Designing a minibinder against phage T7 protein 5.3

The target is protein 5.3 from Escherichia phage T7. Its binding site is a set of strands flanked by loops, offering small side chains, exposed backbone and several positive charges. All structures and binding outcomes described here come from computation, not measurement.

Target sequence: MNERHLTGAASEMLVAYKFTKAGYTVYYPMLTQSKEDLVVCKDGKFSKVQVKTATTVQTNTGDAKQVRLGGCGRSEYKDGDFDILAVVVDEDVLIFTWDEVKGKTSMCVGKRNKGIKL

Starting sequence of the 74-residue helical binder: SRFEELLEREFDLIIRRYKEKGPRGTDDELIDEFIDAVQYLAENENILDEDVFEEIMDMNNEEFLKIIKEKMNQ

In silico complex, binder last:
């Protein structure tokens, strides 16, 4: 069993679980054409969610948790592609708004960018 | 410092490749290569402290481009 494939699937499941426990209804795109991984709804408001799993970068003095926001073709995301970035760090989910992440290709989370723990 | 020396070498290579691409070179590709270089040095040379790594990696694209293009004009 490929651990990396399972890690990505587990991250999406964890995010869905955390949103459900927080009182959201969770919807999945039926087709793989959409950029968002899931949609959440609470109090009549729908939000597009993109899920990313943080990568641990081992530095000289400690571990940094990093996400890359530009993939192949750095401008992968544009206004309207998602409203919420959900970053999985170990077993925690940190959420960020699109406005907090737009215009970045990389972001370290947990310390400088704390987000909101879901 | 050793990190600054290694990063300068990577930066020179990145600039050379970018200039060799001519019209095909893009700002997005330039930023991506710079980020890859810093991450590589952090992971493989064990010479970069976490706080410095995070400060560099948290720069927005406009800040990256300003620094890179100022270096290119030297």
């Amino acid at each position: 069993m490929n651990e990396r494939h399972l890690t990505g699937a587990a991250s999406e499941m964890l995010v869905a679980y955390k949103f459900t426990k927080a009182g959201y209804t969770v919807y999945y795109p039926m087709l793989t054409q959409s950029k968002e991984d899931l949609v959440v709804c609470k109090d009549g408001k729908f939000s597009k969610v993109q899920v990313k799993t943080a990568t641990t970068v081992q530095t000289n003095t400690g571990d940094a948790k990093q996400v890359r926001l530009g993939g192949c073709g750095r401008s992968e995301y544009k206004d309207g592609d998602f409203d919420i970035l959900a970053v999985v760090v170990d077993e925690d989910v940190l959420i960020f708004t699109w406005d907090e992440v737009k215009g970045k290709t990389s972001m370290c989370v947990g310390k400088r960018n704390k987000g909101i723990k879901l | 410092s050793r990190f600054e020396e290694l990063l300068e070498r990577e930066f020179d290579l990145i600039i050379r490749r970018y200039k060799e691409k001519g019209p095909r070179g893009t700002d997005d590709e330039l930023i991506d290569e710079f980020i890859d270089a810093v991450q590589y040095l952090a992971e493989n040379e064990n010479i970069l402290d976490e706080d410095v790594f995070e400060e560099i990696m948290d720069m927005n694209n406009e800040e990256f481009l300003k620094i890179i293009k100022e270096k290119m004009n030297q």

On the binder's second helix, Ile35 rests against target Arg68, Thr105 and Ser106, while binder Asp32 and Asp36 form salt bridges with that arginine. On the third helix, Phe53 covers target Val57, Thr59, Ala64 and Cys108. Each mutant is compared with the working design, the best sequence up to that point.

What happens when binder Asn60 changes to Thr and Phe64 to Leu? Predicted affinity increases, and both substitutions are kept. The loop asparagine only grazes target Gly103 and Lys104, whereas threonine settles against Lys104. Binder Asp49 loses a hydrogen bond to target Asn60, and position 64 has no lasting target contact either way. The closer loop packing may help, but an effect of Leu64 on the fold cannot be excluded.

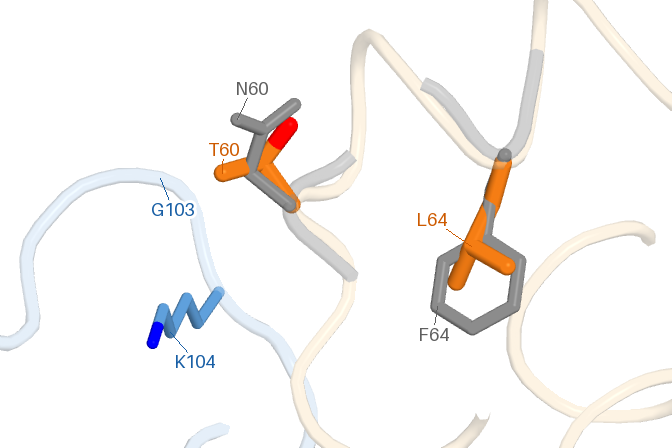
Binder Asn60 to Thr and Phe64 to Leu, with old side chains gray, new ones orange, and target Gly103 and Lys104 blue. Only one of the repeated predictions is pictured each time, with dashes for its possible hydrogen bonds; the text follows the consensus of the predictions, so the two can differ.

How do binder Asp28 to Gln and Glu55 to Ser fare? This mutant is predicted to bind more tightly and becomes the working design. Asp28, on the second helix, sits near the similarly charged target Glu76, while neutral glutamine hydrogen bonds to target Thr105. Position 55 merely brushes target Arg112 before and after. Trading repulsion for a hydrogen bond is a plausible contribution, though neither substitution is tested alone.

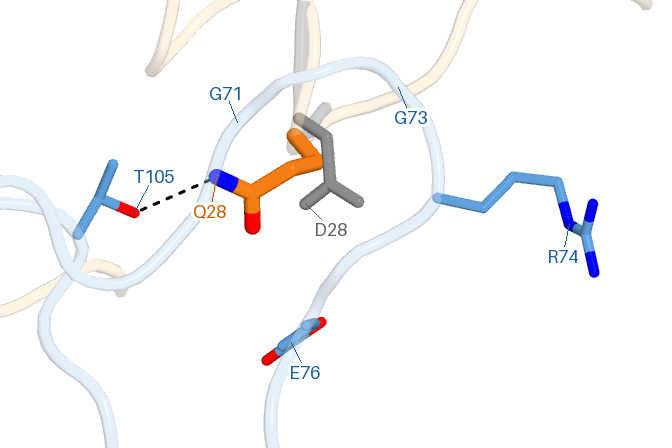
Binder Asp28 to Gln, with target Arg74, Glu76 and Thr105.

What follows from binder Asp58 to Val and Asn61 to Asp? Predicted affinity decreases sharply, so neither is kept. Asp58 pairs with target Arg112 and hydrogen bonds to target Asn113 and the Cys108 backbone, while binder Asn61 bonds to target Gly103 and Thr105. The mutant cannot be placed reliably, leaving only inference: valine has no polar side chain, and aspartate lacks asparagine's hydrogen bond donor.

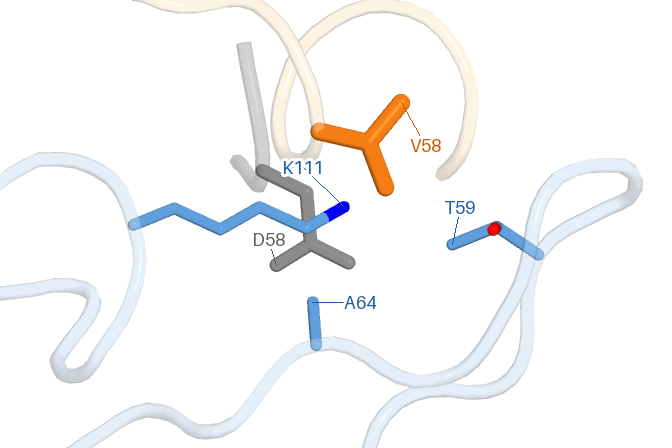
Binder Asp58 to Val, with the earlier binder superimposed on the new pose beside target Thr59, Ala64 and Lys111.

What if binder Leu48 and Ser55 both change to Gln? The mutant is predicted to bind much more weakly and is set aside. Gln48 keeps the loop's backbone bond to target Asn60 and adds one to the backbone of target Gln58, while Gln55 makes no stable contact. However, the second helix loses its packing against target Val57 and the bridge from binder Asp32 to target Arg68, which may outweigh the new bonds.

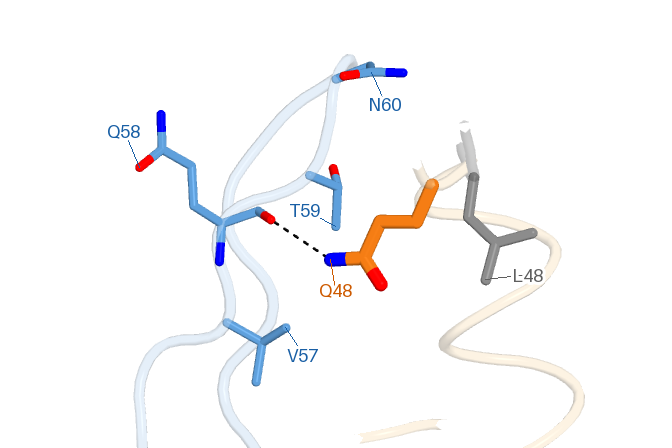
Binder Leu48 to Gln, with target Val57, Gln58, Thr59 and Asn60.

Where do binder Glu50 to Val and Asp58 to Asn lead? Predicted affinity decreases, and the working design stands. Both third-helix positions keep their backbone hydrogen bonds, and valine lies against target Gly62 and Ala64. The salt bridges to target Lys111 and Arg112 disappear, suggesting that removing both acids suits this positive loop poorly.

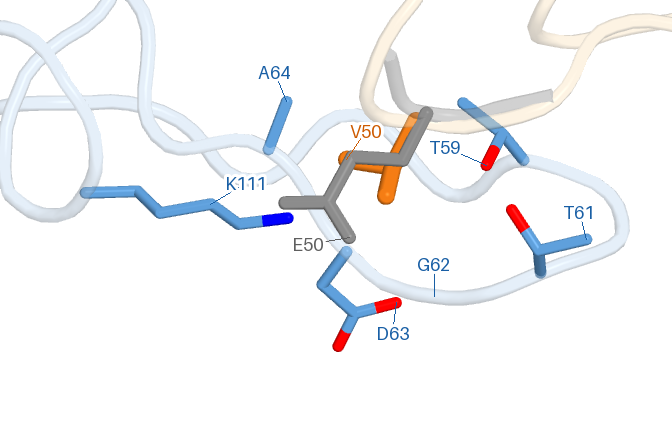
Binder Glu50 to Val, with target Gly62, Ala64 and Lys111.

What comes of binder Phe11 to Leu, Gln39 to Ile and Glu43 to Arg? There is a large decrease in predicted affinity, and the trio is dropped. Gln39 and Glu43 both lean on target Val57; Arg43 scarcely reaches it, and Ile39 only skims target Gln66 and Arg68. Binder Ile35 and Leu48 also lose contacts. Position 11 lies off the interface in the first helix, so any effect there is presumably indirect.

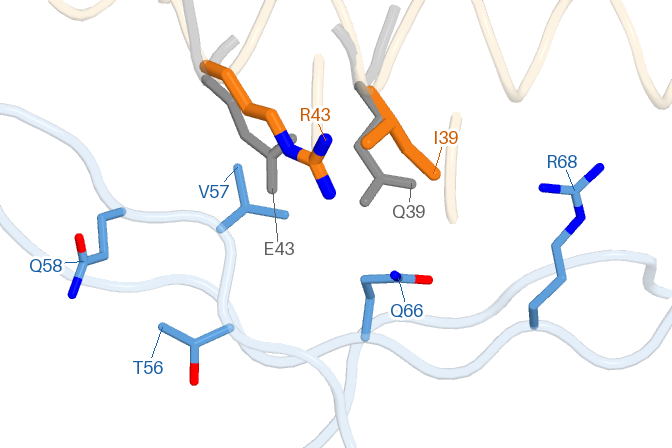
Binder Gln39 to Ile and Glu43 to Arg, with target Val57, Gln66 and Arg68.

How does the binder respond to Gln28 to His and Ala42 to Tyr? It is predicted to bind far more weakly, and neither substitution stays. Beforehand, Gln28 bonds to target Thr105 and Ala42 sits just within reach of target Val57, Gln58 and Thr59. Tyrosine may be too bulky there, but the mutant's placement is too uncertain to tell.

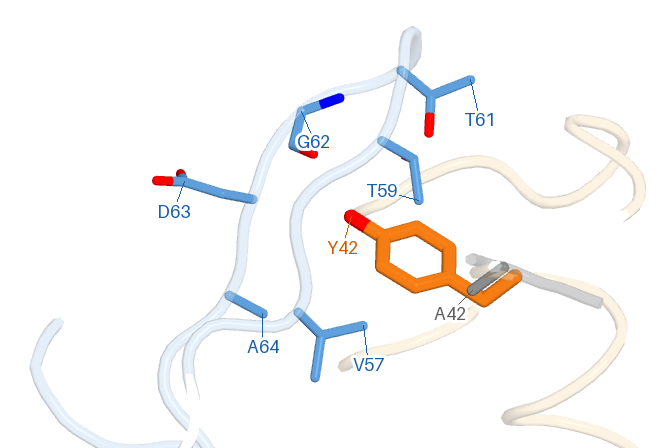
Binder Ala42 to Tyr, with target Val57, Thr59 and Ala64.

What about binder Ile35 to Asp with Phe53 to Trp? Predicted affinity decreases steeply, and the pair is discarded. Both original side chains lay nonpolar surface against the target's strands. No dependable arrangement emerges for the mutant; burying a charge at 35 or crowding a larger ring into 53 could each be responsible.

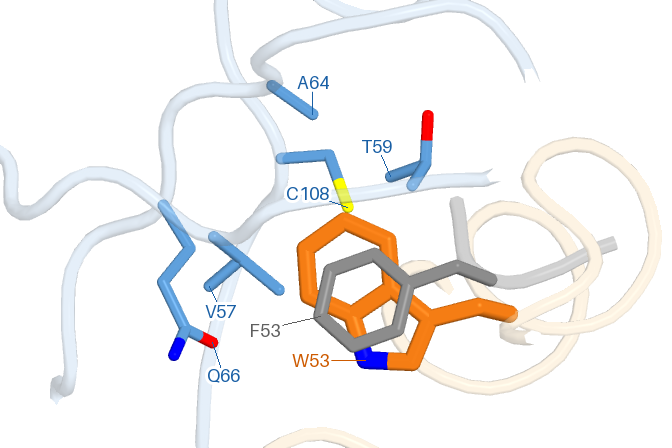
Binder Phe53 to Trp, with target Val57, Thr59, Ala64 and Cys108.

What do binder Gln28 to Asp, Glu50 to Val and Asp58 to Asn do together? The mutant is predicted to bind more weakly and is not adopted. Position 28 leaves target Thr105 for target Arg74 and Ser75. Val50 packs into the target loop around Thr61, and Asn58 retains the bond to target Asn113, but both salt bridges are again missing, a likely cost.

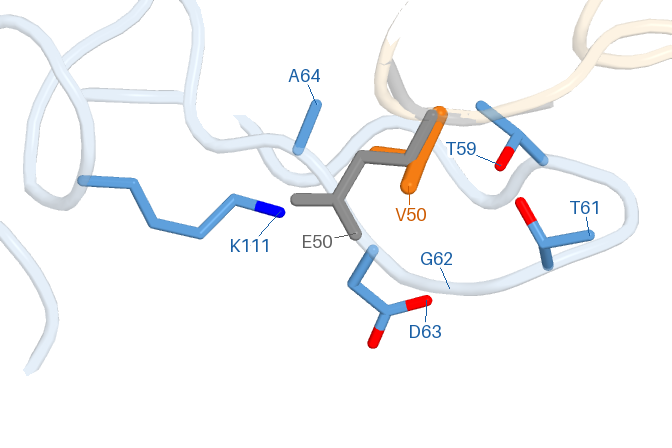
Binder Glu50 to Val, with target Thr59, Thr61, Ala64 and Lys111.

How do binder Gln39 to Ile, Glu43 to Arg and Ile47 to Ala compare? Predicted affinity increases, and all three enter the working design. Arg43 preserves the packing against target Val57 and adds a hydrogen bond to the backbone of target Thr56. Ile39 gives up Val57 for light contact with target Gln66 and Arg68, and Ala47, in a loop, just reaches target Asn60. The same substitutions at 39 and 43 fare poorly alongside Leu11, so Leu11 may hurt, Ala47 may help, or both.

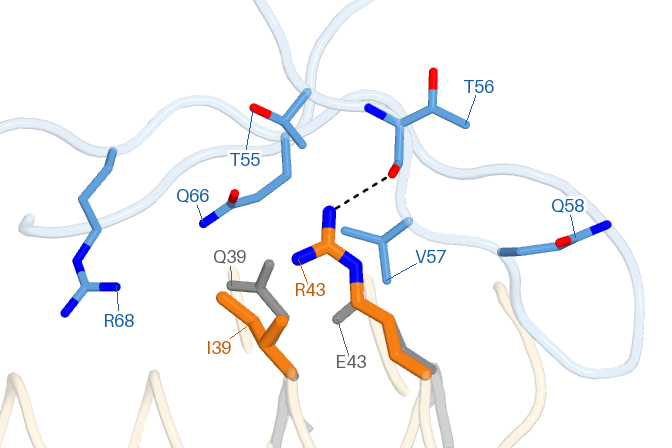
Binder Glu43 to Arg and Gln39 to Ile, with target Thr56, Val57, Gln66 and Arg68.

What is the effect of binder Asn46 to Gly and Glu50 to Val? Predicted affinity is about the same, and the working design is retained. Gly46 keeps the backbone bond to target Asn60. Val50 exchanges the bridge to target Lys111 for more packing around target Thr61, while binder Glu54 takes over Lys111 and binder Asp58 pairs with target Arg112. Those acids may compensate.

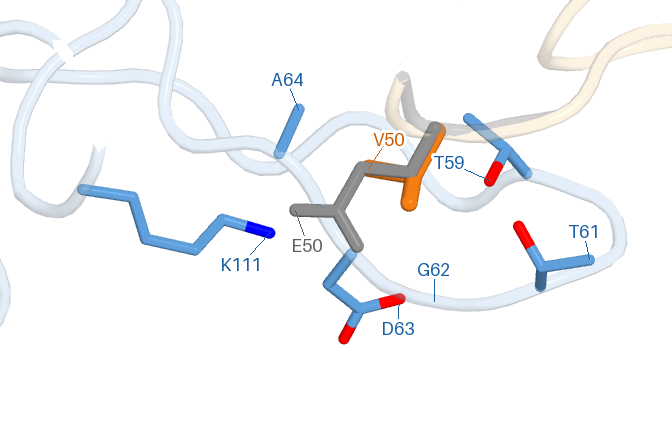
Binder Glu50 to Val, with target Thr59, Thr61, Gly62 and Lys111.

What if the binder takes Gln28 to Asp, Met57 to Leu and Asp58 to Asn? It is predicted to bind much more weakly, so none carries forward. Asp28 loses the bond to target Thr105 and approaches the negative target Glu76. Leu57 keeps target Cys108 and gains a backbone bond to target Met107, but lacks methionine's contact with target Gln66. Since Asn58 preserves its hydrogen bonds, the other two are likelier causes.

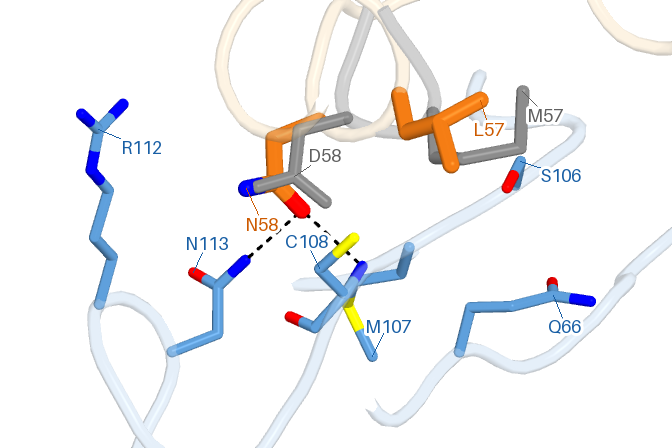
Binder Asp58 to Asn and Met57 to Leu, with target Gln66, Met107, Cys108 and Asn113.

How do binder Ala47 to Leu and Asn61 to Met turn out? Predicted affinity decreases greatly, and both are rejected. Position 47 still only grazes target Asn60. Asn61, on the fourth helix, hydrogen bonds to target Glu76, Gly103 and Thr105, whereas methionine rests on Thr105 and keeps only the backbone bond to Gly103. Losing the amide's network probably matters.

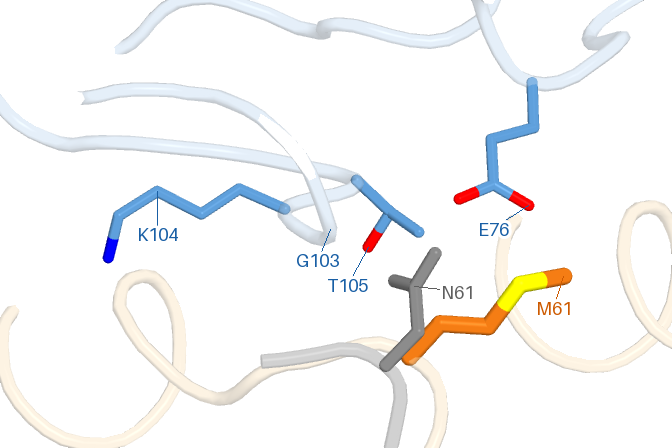
Binder Asn61 to Met, with target Glu76, Gly103, Lys104 and Thr105.

What results when binder Asn46 and Glu54 both change to Gln? This mutant is predicted to bind far more weakly and is left behind. Position 46 loses its backbone bond to target Asn60, and position 54 shifts from target Ala64 toward Arg112 while staying on Cys108. Binder Ile35 also slips off target Thr105 and Ser106, so these modest substitutions may alter how the binder sits.

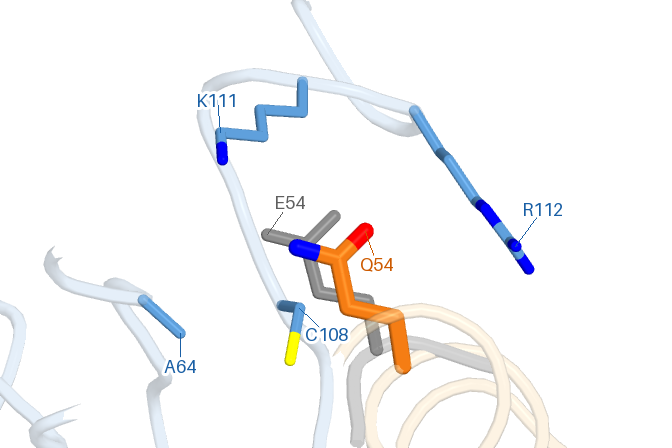
Binder Glu54 to Gln, with target Ala64, Cys108, Lys111 and Arg112.

Where do binder Gln28 to Ser and Asp58 to Asn leave things? Predicted affinity is essentially unchanged, and the working design stays. Ser28 hydrogen bonds to target Glu76 instead of Thr105. Asn58 maintains the bonds to target Cys108 and Asn113, and binder Glu54 gains a bridge to target Arg112. A charge at 58 appears dispensable in this setting.

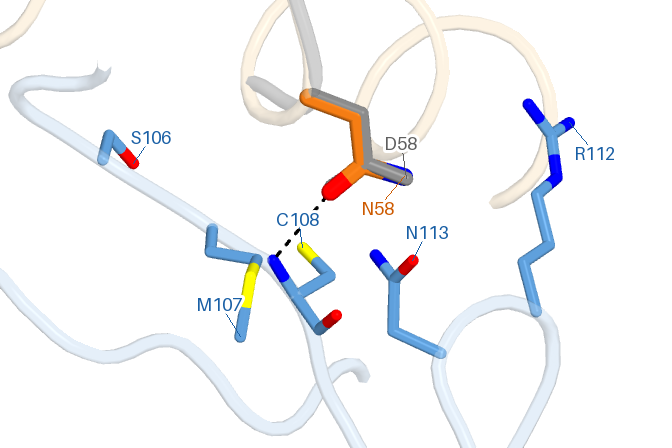
Binder Asp58 to Asn, with target Cys108, Arg112 and Asn113.

What happens with binder Met57 to Leu and Thr60 to Ser? The mutant is predicted to bind more weakly and is not kept. Leucine again touches target Cys108 but not Gln66, and serine, lacking threonine's methyl group, hardly meets target Lys104. Either loss of packing could account for the result.

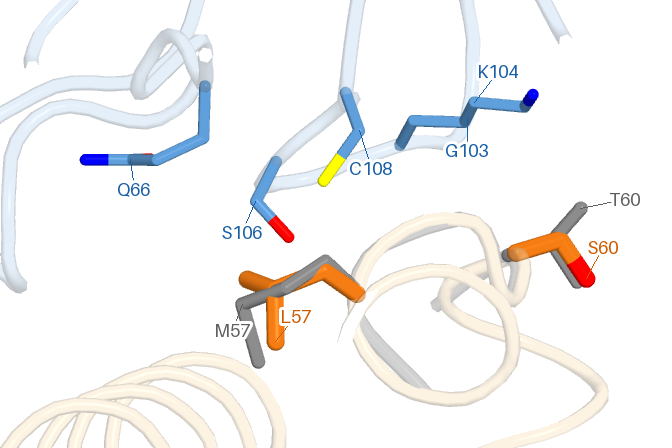
Binder Met57 to Leu and Thr60 to Ser, with target Gln66, Lys104 and Cys108.

How do binder Ile35 to Val and Arg43 to Lys fare? Predicted affinity holds roughly steady, and neither is adopted. Val35 keeps target Arg68 but not Thr105 or Ser106, while Lys43 stays on target Val57 without bonding to Thr56. Similar chemistry seems sufficient here despite the lost contacts.

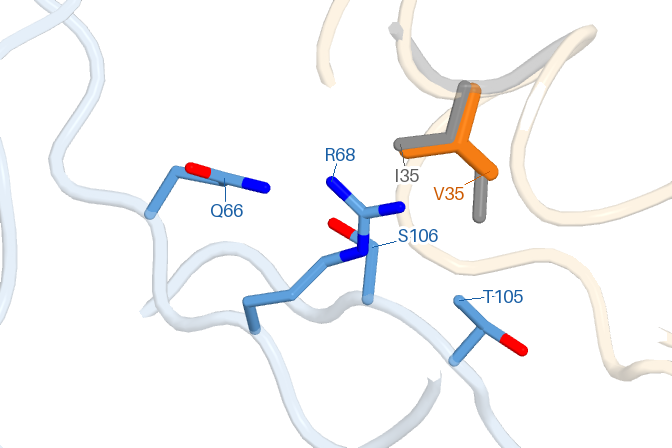
Binder Ile35 to Val, with target Arg68, Thr105 and Ser106.

The best design overall carries Asp28 to Gln, Gln39 to Ile, Glu43 to Arg, Ile47 to Ala, Glu55 to Ser, Asn60 to Thr and Phe64 to Leu. It is predicted to bind much more tightly than the start, with a confidently modelled interface.

Its sequence: SRFEELLEREFDLIIRRYKEKGPRGTDQELIDEFIDAVIYLARNENALDEDVFESIMDMTNEELLKIIKEKMNQ

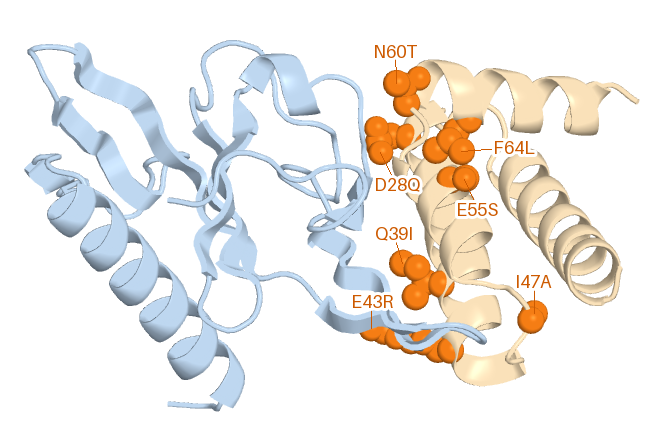
The whole final complex, with the target pale blue, the binder pale orange and side chains that differ from the start as orange spheres.

What does this target want from a binder? Because the substitutions come in groups, lessons about single positions remain inferences. The predictions favor nonpolar side chains across the target's strands: Ile or Val at binder position 35, Phe at 53 and Met at 57. Around them, they favor a neutral hydrogen bonding residue at 28, Arg or Lys at 43 alongside Ala47, Thr at 60, and Asn at 61 to engage target Gly103 and Thr105. The backbone of binder residues 46, 48 and 50 holds the target from Thr59 to Thr61, while acids among binder positions 50, 54 and 58 complement target Lys111 and Arg112.

The predictions disfavor neutralizing binder positions 50 and 58 together, and combinations that put Asp at 28, 35 or 61, larger rings at 42 or 53, Gln at 46, 48 or 54, Leu at 11 or 57, or nonpolar side chains at 58 or 61.